# Fitting a minibinder to a carboxymuconolactone decarboxylase-like protein

How do you grip a helical surface where nonpolar patches lie among arginines, lysines and glutamates? Covering the patches is favorable, but any charged group that loses its water along the way needs a new partner. That is the problem posed by this site on a carboxymuconolactone decarboxylase-like domain-containing protein from Agaricomycetes.

Target sequence: MPNSSSNEAAHKELYDAGIVMRRKVMGDAYVDNQLKQGVSDFMKPMQDLATEAAWGTIWTRPGLELKQRSLIVIALLASQGKEAELAGHIRGAVNNGATEIEIRETLLQTATYSGMPTGMVSFRVGDATIKKLKEEGKLP

Starting minibinder, 67 residues: SIYEKIIEESEKGLPIVRIEIEKVKEAIMKTKDYNEEPQLVKILAKLFEIEVAHEFAAWHAEIKLNQ

Co-folded model of the target and the binder:
Amino acid sequence: MPNSSSNEAAHKELYDAGIVMRRKVMGDAYVDNQLKQGVSDFMKPMQDLATEAAWGTIWTRPGLELKQRSLIVIALLASQGKEAELAGHIRGAVNNGATEIEIRETLLQTATYSGMPTGMVSFRVGDATIKKLKEEGKLP
Amino acid sequence: SIYEKIIEESEKGLPIVRIEIEKVKEAIMKTKDYNEEPQLVKILAKLFEIEVAHEFAAWHAEIKLNQ
């Protein structure tokens, strides 16, 4: 029986773990805001998938520190031109202890492999995000 | 030439987009609303795309004029 009650319990367990991890990485205020926006019936399965699969299953694994995982995500988002998500994950990386230098070096590394126009846009978004985090007292 | 026209359009367009970039950067710095900030970043990113496109188009056009 696909979608049985036992399958539902497993999904709930993964979802609950995913929410805890997402809040740890991205911060409660950020997550509260994102959850508010994605509650439509059409959007719910996608939001559940992201929470369960990424946050609940991958971010929870040993073998990489949370900072390292955040830097990898920064590189992927920068290479794909996902700039609002990039800004959010730079904030998450700082929450995980990443330094301005580590974030800068990640963006530089990414730019050489993703192409300079894409890399420059991502770098300029990164610069603006870093400035805001300094104003908030989250970076020196 | 077409290359001269490209340079002229970039010289005209860059100051305009840069003014808008600074306005959006200021709004991002001031906002405390986590709903507003991602939307402002999307706008900023689009403005940066326009800025970078002008810069690279002008650079390529200058190379072609000097060949």

Every structure and outcome here is computed, and none is measured. Each trial mutates the current lead, the best design so far, and is compared with it.

## Trial 1: E55W

Binder E55, on helix 2, forms a salt bridge with target R124. After E55W, the interface is predicted to be far less stable. The variant has no reliable bound pose, plausibly because tryptophan removes the charge pairing and adds considerable bulk.

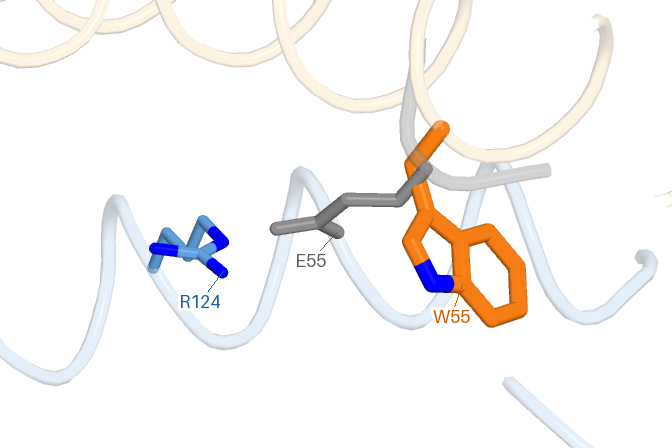
E55W beside target R124, with the old side chain in gray, the new one in orange and the target in blue. In every panel, a dashed line is a polar contact in that particular model; a bond that most other predictions lack is treated as absent in the text.

## Trial 2: E51D

One helical turn earlier, binder E51 also pairs with target R124. With E51D, predicted affinity is severely compromised, and no convincing complex emerges. Aspartate keeps the charge but is one methylene shorter, which suggests that reach matters, although its weaker preference for helices could also contribute.

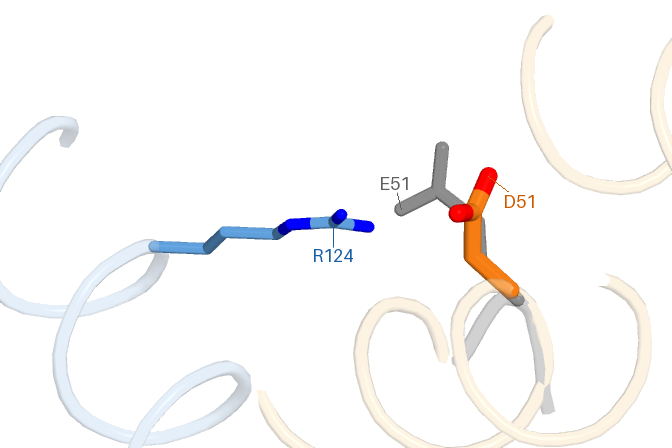
E51D and target R124, with the variant laid onto the earlier design's pose.

## Trial 3: V41T

Binder V41, on helix 2, rests against target A84 and A87. The V41T variant has much higher predicted affinity and becomes the current lead.

Threonine keeps only the A84 contact, while binder N35 gains a hydrogen bond to the backbone of target N33. A hydroxyl in place of a methyl may suit this partly polar neighborhood, but the contacts do not explain so large a gain.

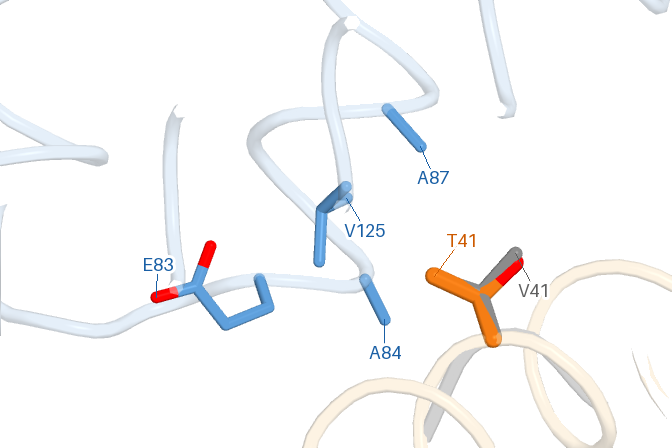
V41T among target E83, A84, A87 and V125.

## Trial 4: Y34G/E37D

Early in helix 2, binder Y34 lies against target A29, Y30, N33 and R91, with hydrogen bonds to N33 and R91. Binder E37 pairs with R91 and sits near the like charge of target E136. Once Y34G/E37D is in the sequence, affinity is expected to be far lower.

The binder can no longer be placed with confidence. Losing the ring, loosening the helix with glycine or shortening the acid could each be responsible.

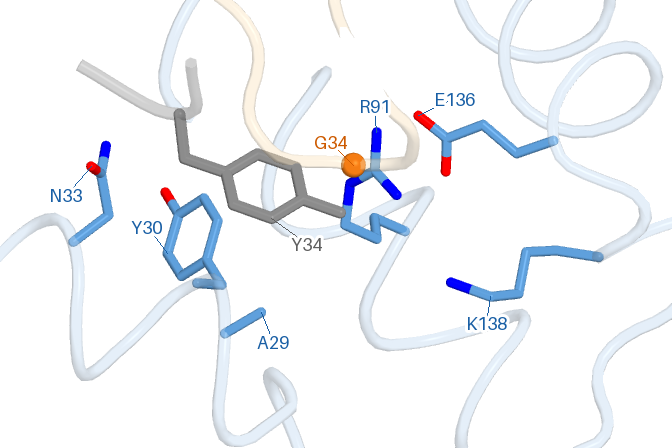
Y34G laid onto the earlier design's pose, near target A29, Y30, N33 and R91.

## Trial 5: N35V

Binder N35, on helix 2, hydrogen bonds to target N33 and touches target Q37. With N35V, the binder is predicted to hold about as tightly as the current lead, which stays in place.

Valine touches the same residues and makes a backbone hydrogen bond to N33, while binder F56 loses contact with target M116. The amide side chain appears dispensable.

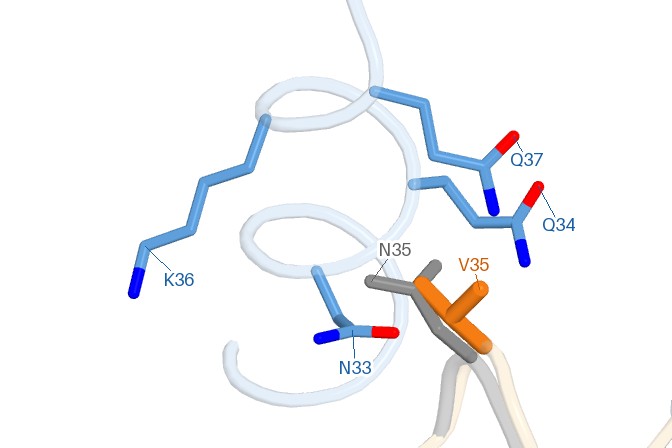
N35V with target N33, Q34, K36 and Q37.

## Trial 6: M29F

On helix 1, binder M29 lies along target K131, K132 and E135. M29F leaves the modelled interface much less stable.

Phenylalanine touches only E135. Binder Y34 also loses its packing against target Y30 and R91, and binder N35 trades its hydrogen bond to the target N33 backbone for one to target Q37. A rigid ring probably follows the long lysine side chains less well than flexible methionine does.

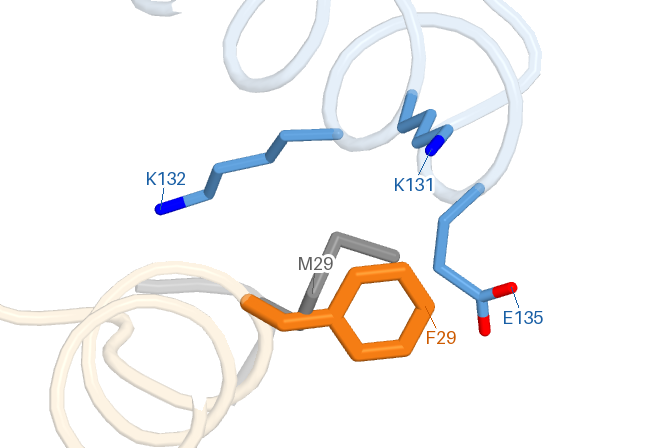
M29F beside target K131, K132 and E135.

## Trial 7: M29I/E49F

This trial changes binder M29, which contacts target K131, K132 and E135, together with helix 2 residue E49, which touches target V121. Computed affinity for M29I/E49F falls sharply.

Isoleucine retains methionine's partners, but F49 only grazes V121. Binder E37 gains contact with target K132, while binder Y34 stops packing against target R91 and binder N35 loses its bond to the target N33 backbone. Either new side chain could be the poor fit.

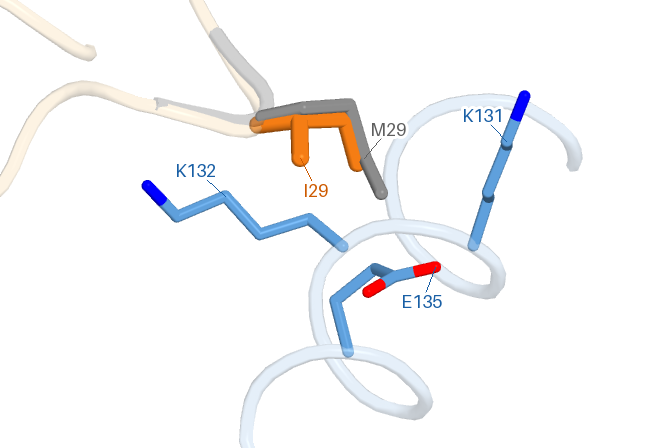
M29I beside target K131, K132 and E135.

## Trial 8: D33L/V52Q

Binder D33, in the loop before helix 2, hydrogen bonds to target N33. Binder V52, on that helix, nestles among target P117, M120 and V121. The D33L/V52Q variant has far lower predicted affinity than the current lead.

No dependable pose is found. Leucine cannot make a side-chain hydrogen bond, and glutamine brings a polar amide to a nonpolar patch, so either or both may be at fault.

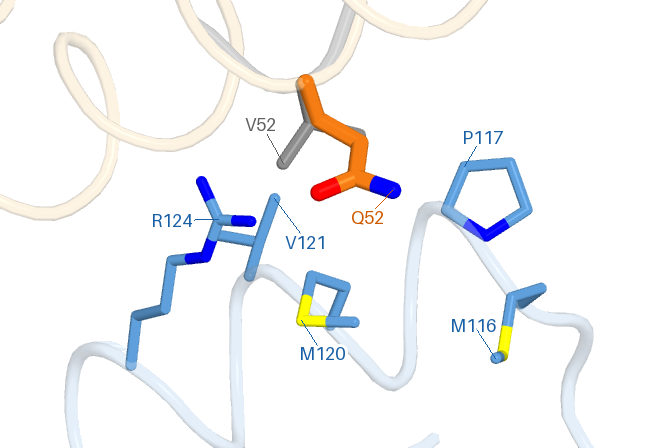
V52Q laid onto the earlier design's pose, among target M116, P117, M120, V121 and R124.

## Trial 9: M29G

M29G removes the binder side chain that lies along target K131, K132 and E135. With glycine there, expected affinity is much lower, and the binder's placement becomes uncertain. The likely costs are lost packing and a more flexible helix 1.

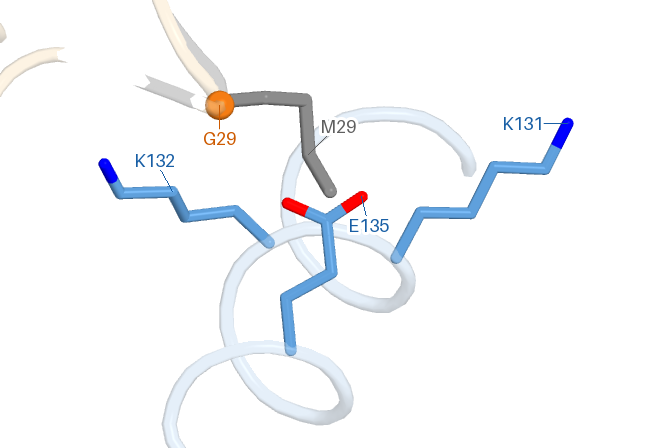
M29G with target K131, K132 and E135.

## Trial 10: F56D

Binder F56, on helix 2, covers target M116 and P117. With F56D, the binder is predicted to bind far more loosely.

Aspartate makes no lasting contact with the target. Elsewhere, binder E37 picks up target K132 and binder N35 loses its bond to the target N33 backbone. A small, charged group probably prefers water to this nonpolar surface.

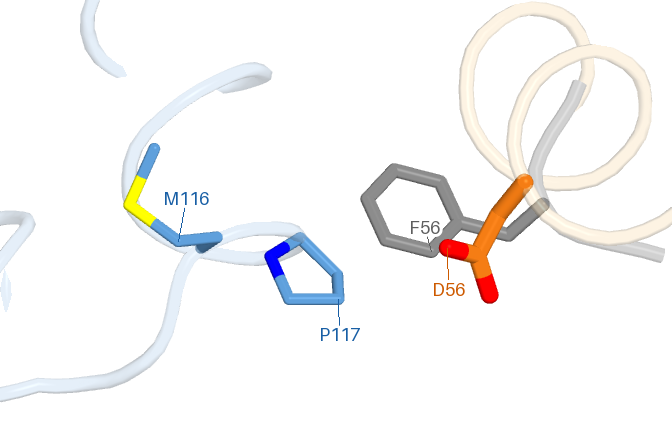
F56D with target M116 and P117.

## Trial 11: E51W

E51W puts a large aromatic group where the binder's glutamate pairs with target R124. The resulting interface is predicted to be far less stable, with no well-defined pose. As with aspartate, the likely problem is the lack of a negative charge at a suitable distance from the arginine.

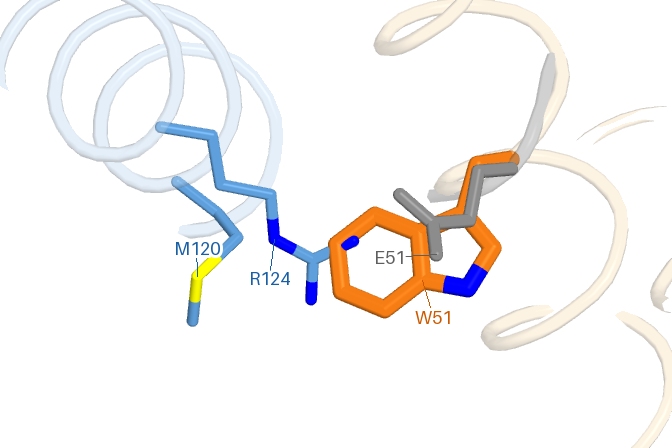
E51W laid onto the earlier design's pose, near target M120 and R124.

## Trial 12: P38Y

Binder P38, on helix 2, only brushes target A84. Predicted affinity improves with P38Y, which joins V41T in the current lead.

Tyrosine lies against target A84 and E85 and hydrogen bonds to E85. It seems to reach surface that proline leaves unused, and replacing proline may also help the helix.

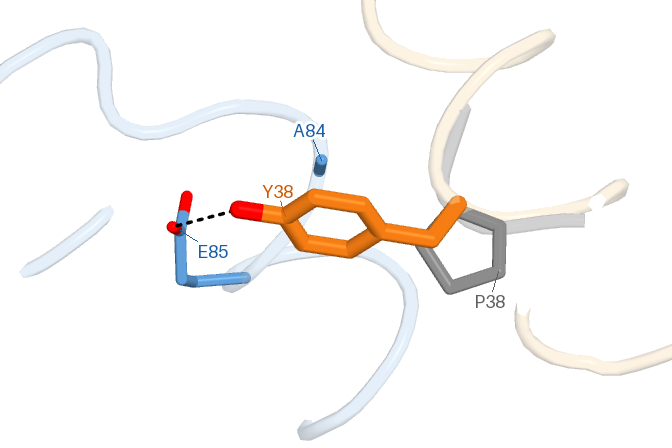
P38Y beside target A84 and E85.

## Trial 13: M29D

M29D places a negative charge where the binder's methionine meets target K131, K132 and E135. Once it is in the sequence, computed affinity is far lower.

Aspartate does form a salt bridge with K131, and binder E37 gains contact with K132. However, D29 no longer touches K132 and sits against the like-charged E135. The new bridge apparently cannot repay the repulsion and lost packing.

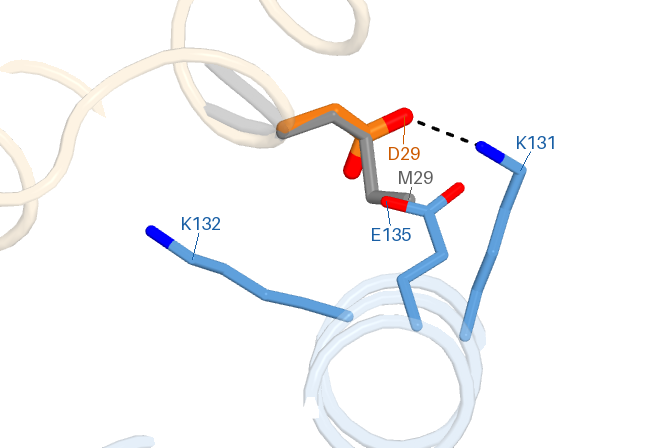
M29D among target K131, K132 and E135.

## Trial 14: N35D

In the current lead, binder N35 makes a backbone hydrogen bond to target N33 and touches target Q37. The N35D variant roughly matches the lead in predicted affinity and is not carried forward.

Aspartate hydrogen bonds to N33 and Q37, while a salt bridge between binder E37 and target K132 is lost. Together with N35V, this suggests a tolerant position.

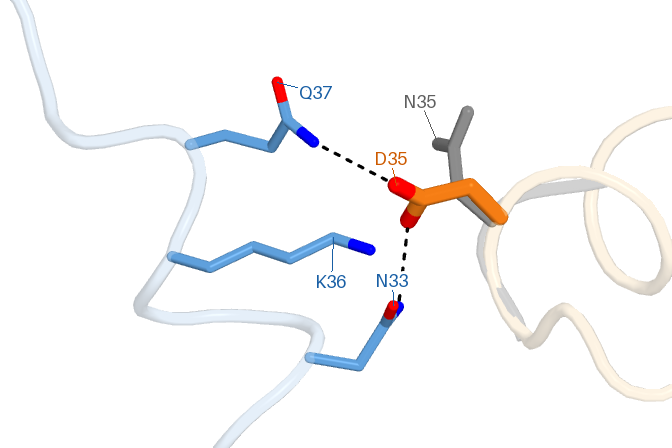
N35D with target N33, K36 and Q37.

## Trial 15: E49K/H60N

Binder E49 touches target V121, while H60, farther along helix 2, has no persistent target contact. With E49K/H60N, the binder is predicted to bind more tightly, and both mutations enter the current lead.

Lysine keeps the V121 contact and adds a salt bridge to target E83, whereas N60 still finds no steady partner. The charge reversal is the more obvious explanation, but neither mutation is tested alone.

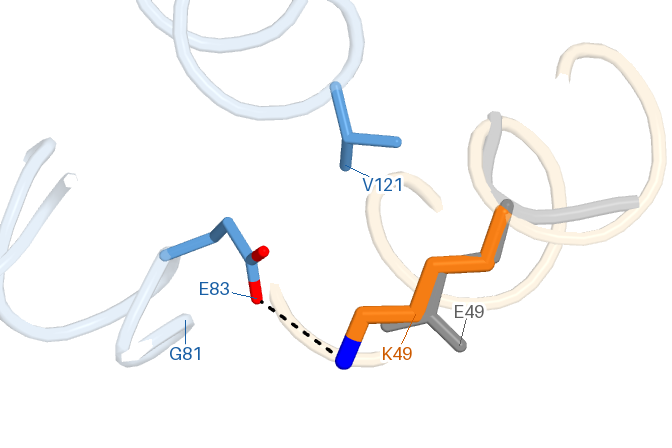
E49K near target G81, E83 and V121.

## Trial 16: E51W

E51W now replaces the glutamate that pairs with target R124 in the updated lead. The modelled interface is much less stable.

Tryptophan rests against R124, and binder K25 comes close to the like charge of target K131. Packing against the arginine appears to be a poor substitute for pairing with its charge.

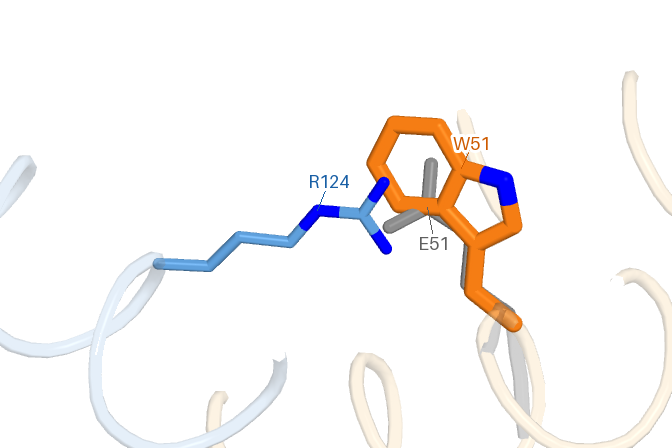
E51W beside target R124.

## Trial 17: F48A

Binder F48, on helix 2, presses against target R124 and V125. Predicted affinity is reduced by F48A, so the lead keeps phenylalanine.

Alanine touches target V121 and R124, and binder L44 takes up the V125 contact. Binder K25 pairs with target D127 but approaches target K131. Meanwhile, binder Y34 and N35 lose their backbone hydrogen bonds to target N33, and binder Y38 stops packing against target E85. These scattered changes suggest that the ring helps seat the whole helix.

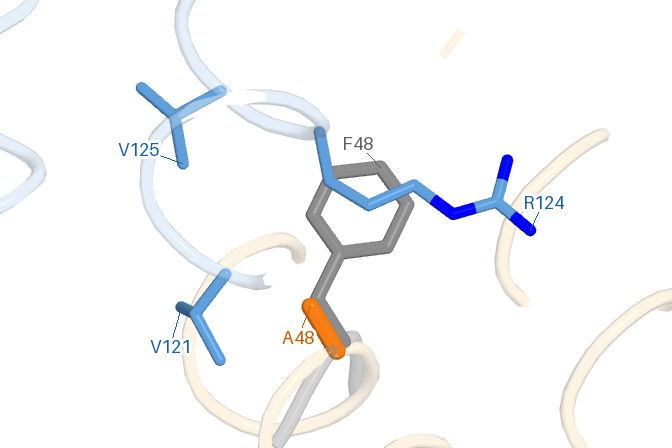
F48A with target V121, R124 and V125.

## The resulting design

The best design overall is P38Y/V41T/E49K/H60N. It has a confidently modelled interface and is predicted to bind far better than the starting minibinder.

Final sequence: SIYEKIIEESEKGLPIVRIEIEKVKEAIMKTKDYNEEYQLTKILAKLFKIEVAHEFAAWNAEIKLNQ

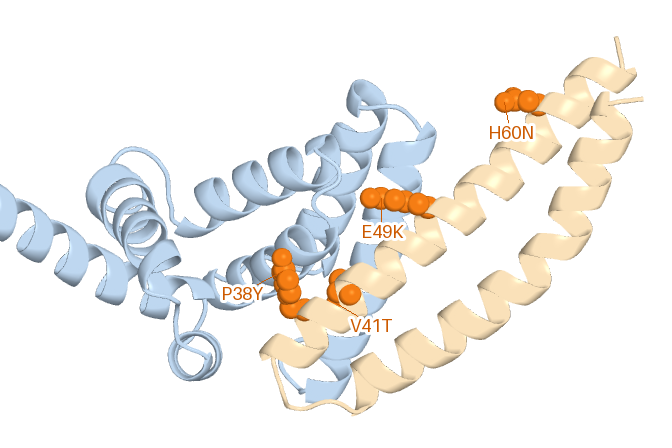
The whole final complex, with the target in pale blue, the binder in pale orange and side chains that differ from the start as orange spheres.

## What this target wants from a binder

The predictions favor an interface carried mainly by binder helix 2. They call for glutamates at binder positions 51 and 55 to pair with target R124, and for large nonpolar side chains nearby: F48 against target R124 and V125, and F56 over target M116 and P117. On helix 1, they favor a long, flexible, uncharged methionine at 29.

Near target A84, the preferred binder residues are a small, polar threonine at 41 and a tyrosine at 38 that reaches target E85. Lysine at binder position 49 plausibly complements target E83. Binder V52 on the nonpolar patch, and D33, Y34 and E37 around target N33 and R91, also look worth keeping, although the evidence for them, as for K49, comes only from paired mutations. Binder position 35 accepts asparagine, valine or aspartate.

The predictions argue against shortening E51, exchanging either R124 partner for tryptophan, shrinking F48, or putting aspartate at 56. They also disfavor phenylalanine, glycine and aspartate at 29, where even a new salt bridge does not appear to make up for the loss of methionine's fit.